Recognition of a Vibrio UPF0231 family protein by a nanobody

The surface that the nanobody covers on this Vibrio UPF0231 family protein has two parts. A set of strands offers backbone hydrogen-bonding groups beside aliphatic side chains, and a neighbouring stretch of helices and loops mixes hydrophobic and acidic residues. All structures and binding effects described here are predicted by computation, and none is measured.

Target sequence: MDFEFTKNIFLGGYKATFPMEHLLMGRLLEDELAQDRTKIEQILAIAEQAKLQSIDELIWHGIELTVVFQDYEVQVTENAVYQEIETDLGEDLSLYDGESYASCGLEDFVELITKWREFIKQ

Starting nanobody: EVQLVESGGGLVQPGGSLRLSCAASGFLVQYQWVHWVRQAPGKGLEWIGRIYNDGSTDYNPSLKSLVTISRDNSKNTLYLQMNSLRAEDTATYYCARRTLRPRYIIYWGQGTTVTVSS

Backbone model:
Amino acid sequence: MDFEFTKNIFLGGYKATFPMEHLLMGRLLEDELAQDRTKIEQILAIAEQAKLQSIDELIWHGIELTVVFQDYEVQVTENAVYQEIETDLGEDLSLYDGESYASCGLEDFVELITKWREFIKQ
Amino acid sequence: EVQLVESGGGLVQPGGSLRLSCAASGFLVQYQWVHWVRQAPGKGLEWIGRIYNDGSTDYNPSLKSLVTISRDNSKNTLYLQMNSLRAEDTATYYCARRTLRPRYIIYWGQGTTVTVSS
Repeated sequence: MDFEFTKNIFLGGYKATFPMEHLLMGRLLEDELAQDRTKIEQILAIAEQAKLQSIDELIWHGIELTVVFQDYEVQVTENAVYQEIETDLGEDLSLYDGESYASCGLEDFVELITKWREFIKQ
Repeated sequence: EVQLVESGGGLVQPGGSLRLSCAASGFLVQYQWVHWVRQAPGKGLEWIGRIYNDGSTDYNPSLKSLVTISRDNSKNTLYLQMNSLRAEDTATYYCARRTLRPRYIIYWGQGTTVTVSS
């Protein structure tokens, strides 16, 4: 999974640049995790649980994004995909477009989050 | 094996309060989205709300002032607190776990019946 971290000297923020198929990984880092050490450690703790058992899904719920861990894979999806007001018993969830969905291997995900954690310390 | 077992139903007077329990086994409630749903006699299913893995909640707008969903991770149990109960709240109450991927599967409890009557 190709990515690049940069510091925005003018605005003081941090940016994560990804190819099109992984744009939601950048949003996860920049907007959901950002510099929040508690959230970063929480998502890493779930990733460690996912190493111990791969069959059942484990879920991390953010403000706009949801991360699902299963089968040594990680999927990031926009929360709007899961909105059902009257019943959560309804039809199959549908994904929006390609920007609403990104996936990678579990080891790659852990490496990504770990590198982000180290990068934002600067 | 994934299992959900509801309890705490019974007869309650109008205006009363009741707390239902959902004991989970085969998975850890802090890593899942779990829902409460009810079905009144002769009616369809009505979604009450859900609790997310981080403990935050989302409710059916028509019920949000009457219900509170909570969780005790150490007991692997969810709760539904209901207040100011009315006859129209008479129903069988279920907890349910719905998977998000790779396929959508729903695990249901057996339900617990609440009757609101004088």

Residues are numbered sequentially along each chain, without an antibody numbering scheme, and belong to the nanobody unless assigned to the target. Of the nanobody's three binding loops, CDR1 and CDR2 initially lie mainly along the strands: Y31 makes a backbone hydrogen bond with target I59, and W33 covers target I59, H61, T66 and Y82. CDR3 reaches both parts of the site, while framework residues V37 and W47 meet target I85, E86 and L89. Each mutant is made from, and compared with, the best design so far, called the working design.

Mutant 1. The predicted effect of N53D, in CDR2, is that binding gets stronger. Asparagine hydrogen-bonds to the backbone of target I59 and H61. Aspartate keeps only the bond to H61, but lies against that residue as well as target I59 and W60, and R103 comes to rest on target Y82. These small changes do not clearly explain the gain. N53D is carried forward.

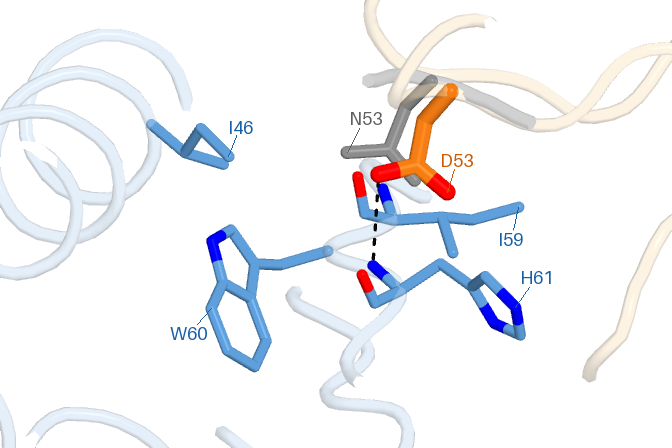
N53D beside target I46, I59, W60 and H61, with the old side chain in gray, the new one in orange and target residues in blue. Dashes in these pictures mark polar contacts in a single prediction; the description keeps to bonds found in a majority of the models.

Mutant 2. Under L100V, in CDR3, predicted binding to the target is worse. Valine retains both the backbone hydrogen bond to target E57 and leucine's hydrophobic partners, target I59, V68 and Y82. Being shorter and branched closer to the backbone, it probably fills the space among them less well. The working design keeps L100.

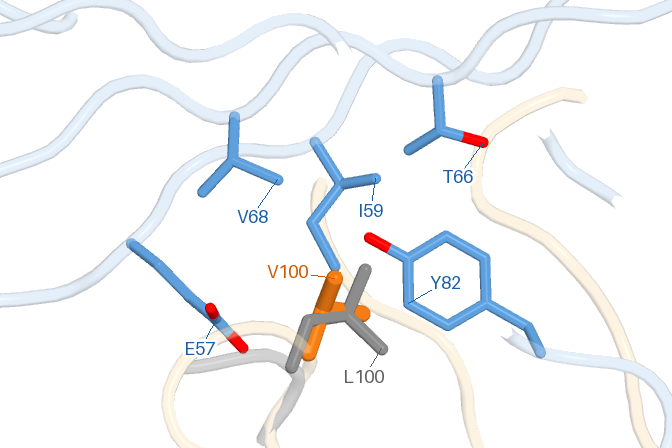
L100V among target E57, I59, T66, V68 and Y82.

Mutant 3. Computed scoring of V29I in CDR1, with R101L and R103P in CDR3, places the mutant above the working design. Position 29 has no lasting contact before or after. Leucine at 101 gives up a hydrogen bond to target Q75 but keeps the packing and extends it to target E57. Proline at 103 leaves target Y82, and Y104 gains target L93. Proline may stiffen the loop usefully, though no single mutation can be credited. All three are carried forward.

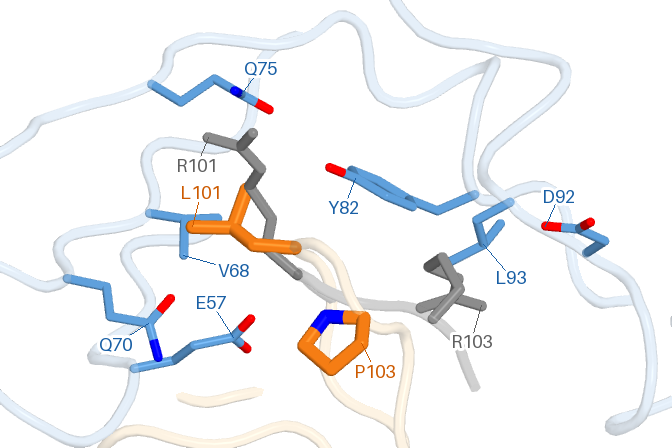
R101L and R103P with target E57, V68, Q75, Y82 and L93.

Mutant 4. The predicted effect of R50Y in CDR2, with L101Q and I106W in CDR3, is that binding gets much weaker. Tyrosine loses the marginal contacts of R50, glutamine hydrogen-bonds to target Q75, and tryptophan covers target I85 and L89. Meanwhile H35, R98 and W108 all lose target L89, suggesting that the large new ring displaces more useful packing than it supplies. The working design stands.

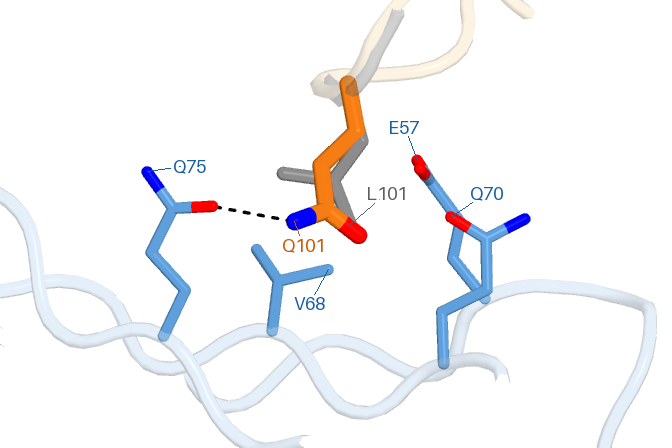
L101Q beside target E57, V68, Q70 and Q75.

Mutant 5. Under F27M and W33G in CDR1, with L101Y in CDR3, binding is predicted to be far worse. No reliable bound arrangement emerges, so the new contacts are unknown. F27 only grazes target D56 in the working design, whereas W33 spans the strands and target Y82. Removing that ring is a plausible cause, though not an isolated one. None of the mutations is kept.

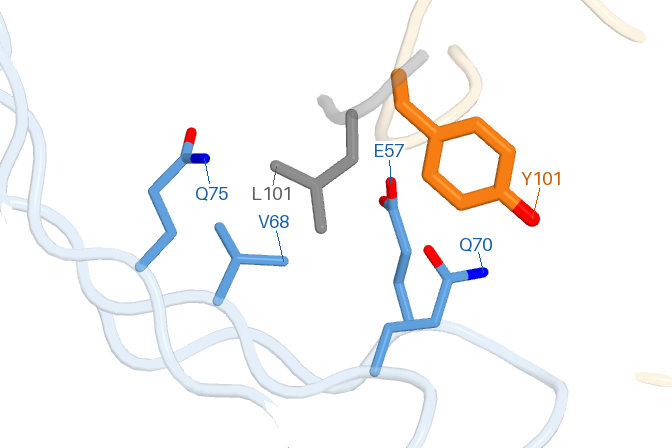
L101Y laid onto the working design's pose, near target E57, V68, Q70 and Q75.

Mutant 6. Modelling of Y31V, D53Q and P102L, one in each binding loop, places the mutant far below the working design. The nanobody shifts on the target. Valine loses tyrosine's packing on target I46, Q49 and L58 and its backbone bond to target I59, while glutamine retains only target I59. Leucine at 102 makes new contacts with target Q75 and Y101, but these apparently cannot offset a loosened hold on the strands, where W33 also loses ground. The mutant is set aside.

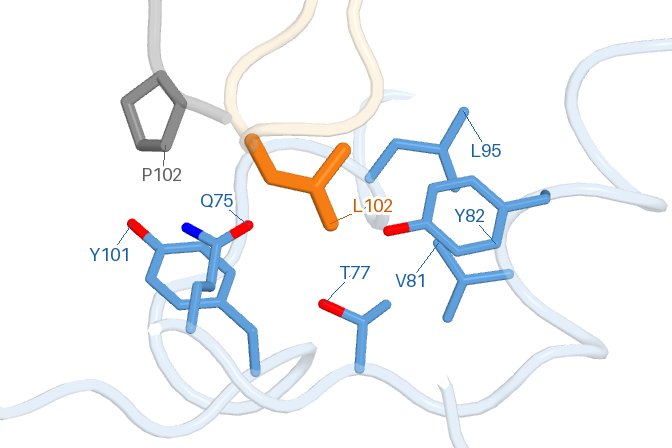
P102L near target Q75, T77, Y82 and Y101, with the old binder laid onto the new pose.

Mutant 7. Y52R in CDR2, with R98S and Y104P in CDR3, is expected to weaken binding greatly. In the working design Y52 leans on target H61, R98 hydrogen-bonds to the backbone of target L89 and E91, and Y104 engages target L93, S94 and D97. The mutant cannot be placed with confidence, perhaps because both parts of the site are disturbed at once. Nothing is carried forward.

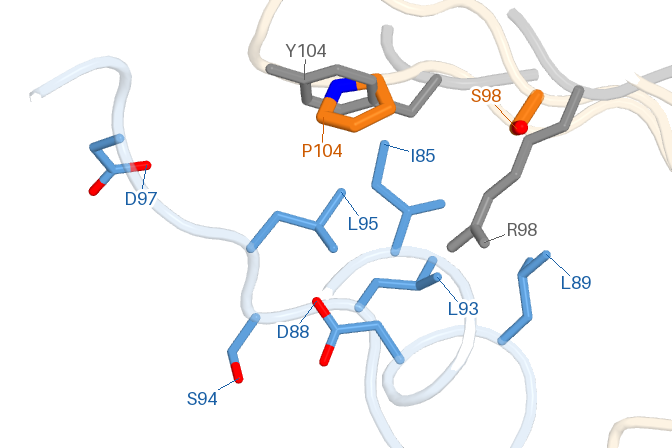
R98S and Y104P with target L89, L93, S94 and D97.

Mutant 8. Under Y31F, D53N and Y104D, again one in each loop, computed binding is far worse. Phenylalanine keeps the backbone bond to target I59 but loses target I46 and Q49, and asparagine resumes its starting contacts. Aspartate at 104 finds no steady partner. It trades an aromatic ring for a negative charge near target D97, which probably adds to the cost of undoing N53D. The working design is unchanged.

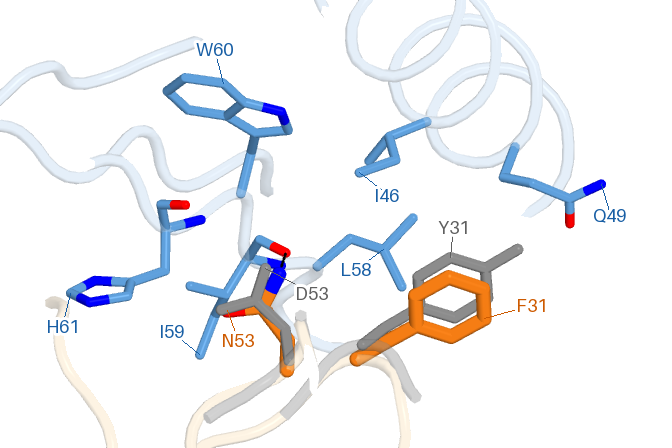
Y31F and D53N beside target I46, Q49, L58, I59, W60 and H61.

Mutant 9. The calculation places H35Y in CDR1, with R97K and I106L in CDR3, below the working design. Tyrosine loses histidine's contact with target L89. Lysine, although still positive, only brushes target D56, where arginine forms a salt bridge, and position 106 remains peripheral. Either loss could outweigh a new backbone bond from L100 to target Y82. The mutations are dropped.

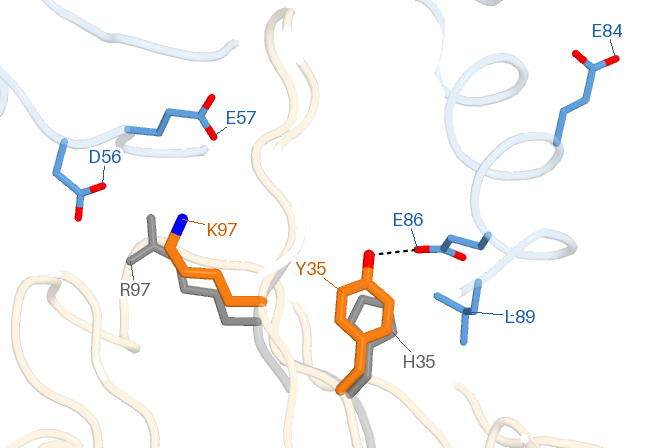
H35Y and R97K with target D56, E57, E86 and L89.

Mutant 10. The expected effect of Y31F in CDR1, with L100Y and I106L in CDR3, is that binding gets much weaker. Here phenylalanine preserves the contacts of Y31, and leucine at 106 reaches target L89 as W108 leaves it. Tyrosine at 100 still touches target I59 and Y82 but misses target V68, so a flat ring may fit this patch less well than branched leucine. None of the three is retained.

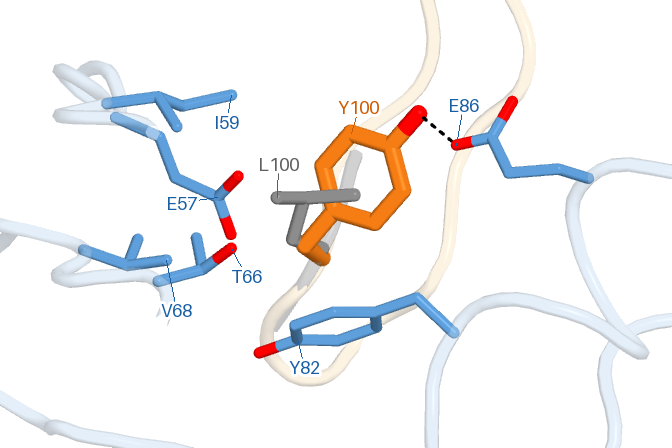
L100Y among target E57, I59, T66, V68, Y82 and E86.

Mutant 11. Under F27Y and Y31F in CDR1, with D53Y in CDR2, modelled binding is worse. The CDR1 residues keep their contacts. Tyrosine at 53 lies on target Q42 and I46, abandoning the strand and the hydrogen bond to target H61, and R97 loses its salt bridge to target D56. The missing polar interactions may account for the decline. The working design stays.

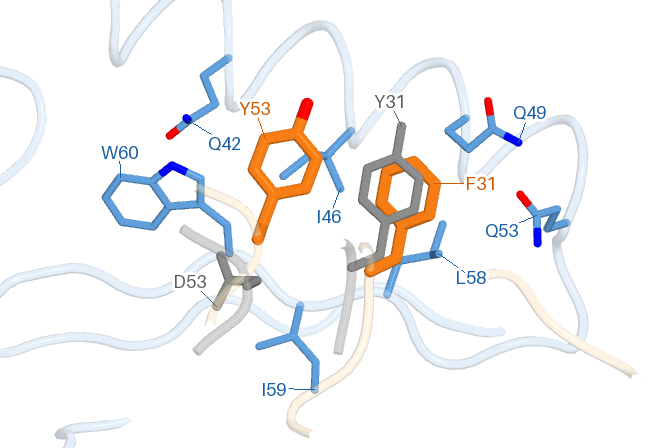
Y31F and D53Y near target Q42, I46, Q49, L58 and I59.

Mutant 12. Prediction puts H35Y in CDR1, with R98E and L101K in CDR3, far below the working design. No dependable complex is obtained. Both H35 and R98 touch target L89 beforehand, and L101 rests on the strands. Glutamate cannot donate arginine's side-chain hydrogen bonds and brings negative charge toward an acidic loop, which offers one possible explanation. The mutant is not kept.

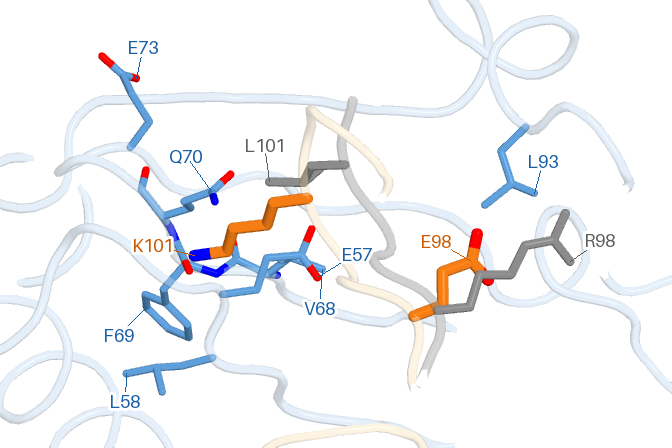
R98E and L101K laid onto the working design's pose, with target E57, V68, Q70, E73 and L93.

Mutant 13. The predicted effect of F27Y in CDR1, with R98G and Y104G in CDR3, is that binding gets far weaker. Position 27 stays marginal. The glycines make only glancing contact with target L93 and S94, the nanobody moves, and T99 loses target E57. Removing two large side chains probably both strips away packing and makes CDR3 more flexible. The working design is retained.

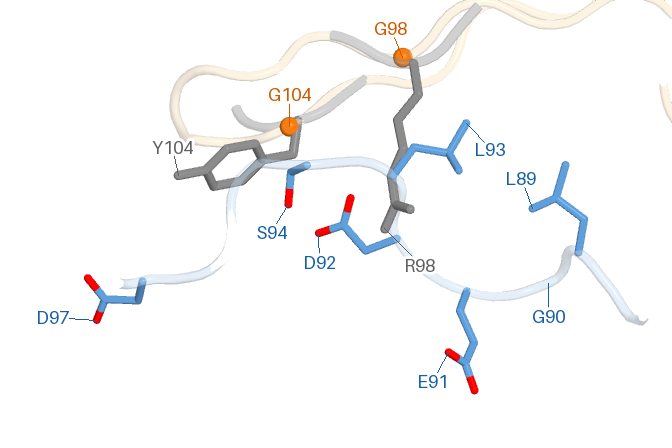
R98G and Y104G beside target L89, E91, L93, S94 and D97.

Mutant 14. Under W33N in CDR1, with L100N and P102R in CDR3, predicted binding is much worse. P102 has no steady contact to lose, but W33 and L100 jointly cover target I59 and Y82. Small polar amides are presumably poor partners for that hydrophobic surface, although the mutant's position is too uncertain to show this. These mutations go no further.

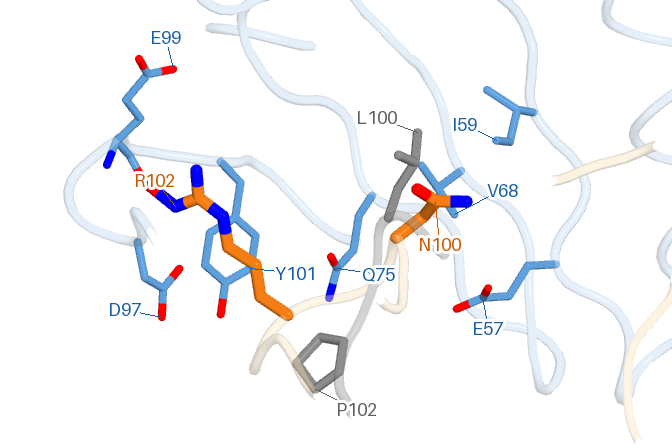
L100N and P102R with target E57, I59, V68, D97 and Y101.

Mutant 15. Computed scoring places Y52T in CDR2, with R98N and T99Y in CDR3, far below the working design. Threonine loses target H61, asparagine loses the bonds to the backbone of target L89 and E91, and tyrosine only skims target E57. The nanobody settles differently, and Y31, though not mutated, loses its backbone bond to target I59. New contacts from R50, D53 and L100 apparently do not compensate. The mutant is set aside.

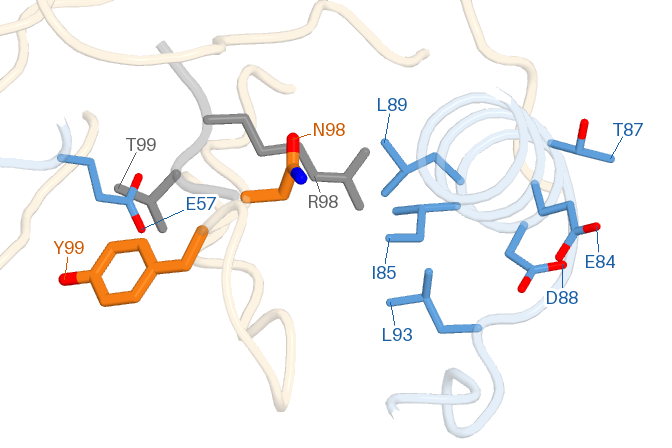
R98N and T99Y near target E57, I85, D88, L89 and L93.

Mutant 16. W33Y in CDR1, with Y52S and D53L in CDR2, is expected to weaken binding sharply. All three original residues touch target H61. Shrinking two aromatic side chains and making the third residue nonpolar may undo this cluster, but there is no trustworthy model of the mutant complex to confirm it. The working design stands.

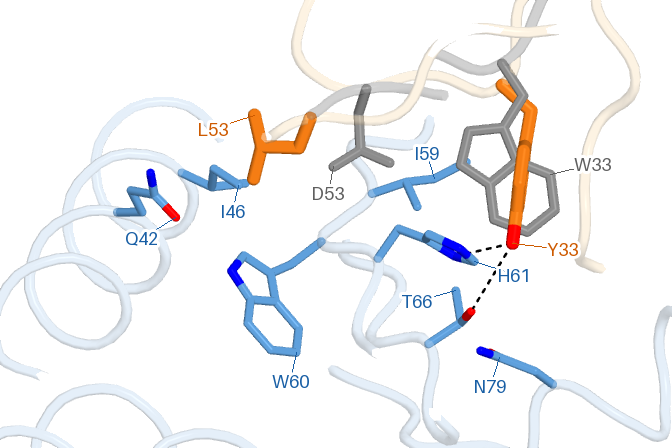
W33Y and D53L beside target I59, W60, H61 and T66.

Mutant 17. Under D53N in CDR2, with R98Y and L101R in CDR3, predicted binding is better. Tyrosine exchanges arginine's bonds to the loop backbone for packing on target Y82, I85, E86 and L89, plus a hydrogen bond to target E86. Arginine at 101 still lies along target V68 and Q75, and adds hydrogen bonds to target Q70 and a salt bridge to target E73. L100 gains backbone bonds to target Q75 and Y82. Together these gains seem to outweigh the losses, as N53 now touches only target I59 and Y31 gives up its backbone bond. All three mutations are carried forward.

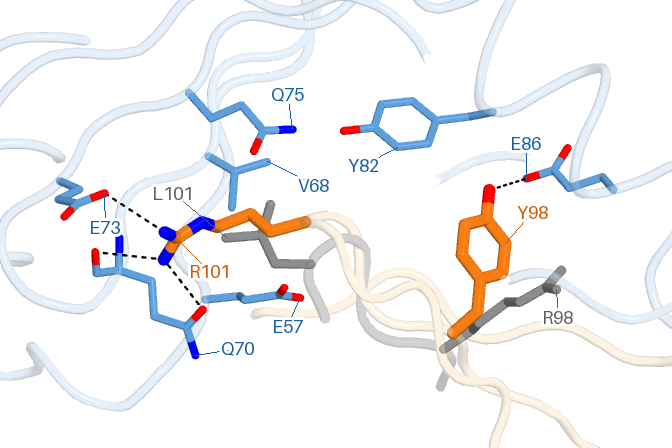
L101R and R98Y with target V68, Q70, E73, Q75, Y82 and E86.

Mutant 18. Modelling of W33Y in CDR1, with R101L and Y104N in CDR3, places the mutant far below the working design. Tyrosine at 33 hydrogen-bonds to target H61 and T66 but no longer reaches target Y82. Leucine keeps the packing at 101 without the polar links to target Q70 and E73, and asparagine loses the hold of Y104 on target I85, Y96 and D97. Since R101L also appears in the improved mutant 3, it cannot simply be blamed here. None is kept.

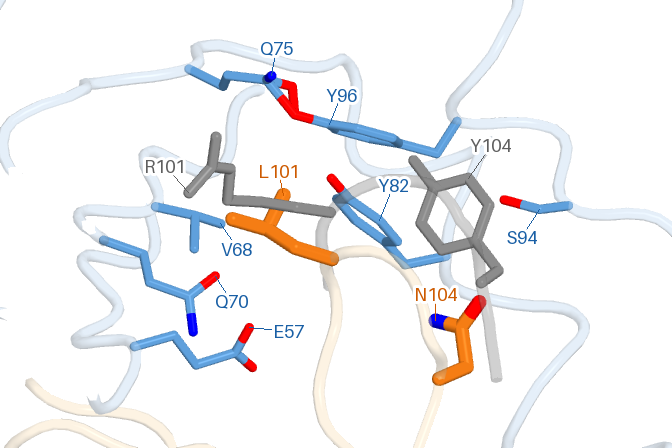
R101L and Y104N with target V68, Q70, Q75, S94 and Y96.

Mutant 19. The predicted effect of L100G, in CDR3, is that binding gets much weaker. Glycine preserves the backbone bonds to target E57, Q75 and Y82, but the packing on target I59, V68 and Y82 disappears. Nearby, Y98 loses its hydrogen bond to target E86 and R101 its backbone bond to target E57. The leucine side chain thus appears both to cover a hydrophobic patch and to position its neighbours. L100 stays.

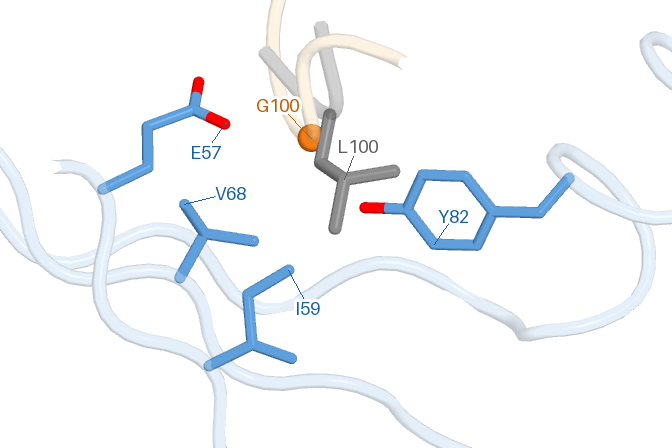
L100G among target E57, I59, V68 and Y82.

The best design overall is mutant 17, which has a confidently modelled interface and is predicted to bind far better than the starting nanobody. Positions 53 and 101 have returned to their original residues, leaving V29I, R98Y and R103P as the net mutations.

Final nanobody: EVQLVESGGGLVQPGGSLRLSCAASGFLIQYQWVHWVRQAPGKGLEWIGRIYNDGSTDYNPSLKSLVTISRDNSKNTLYLQMNSLRAEDTATYYCARYTLRPPYIIYWGQGTTVTVSS

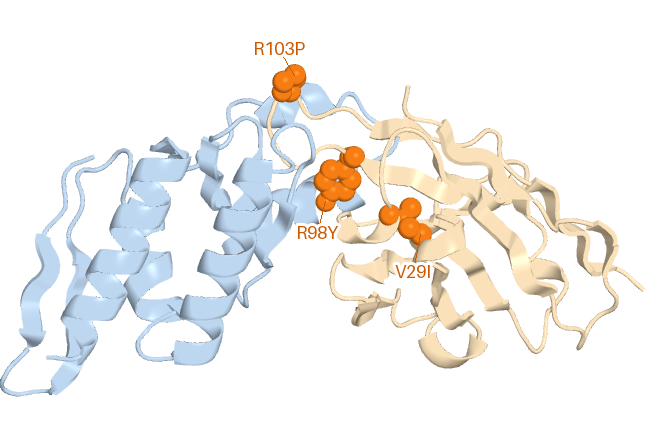
The whole final complex, with the target in pale blue, the nanobody in pale orange and side chains that differ from the start as orange spheres.

The predictions favor a binder that covers the hydrophobic patch around target I59, V68 and Y82 while hydrogen-bonding to the adjoining strands. The clearest preference is for leucine at 100, where single mutations show a cost for valine and a large cost for glycine. The evidence at most other positions comes from combined mutations and is less certain. Tryptophan at 33 covers the same patch from beside target H61, with Y52 close by, and every mutant replacing either fares far worse. Position 53 suits a small polar residue, aspartate or asparagine, that can bond to the strand backbone. Position 101 accepts leucine, while arginine can combine similar packing with polar links to target Q70 and E73.

On the helices and loops, the predictions favor large side chains that both pack and hydrogen-bond: tyrosine at 98 against target Y82, I85, E86 and L89, and tyrosine at 104 against target I85, Y96 and D97. Arginines at 50 and 97 complement target E86 and E57. The changes to avoid are shrinking the large contact residues, placing acidic side chains at 98 or 104, and accepting a new local contact at the price of those around it.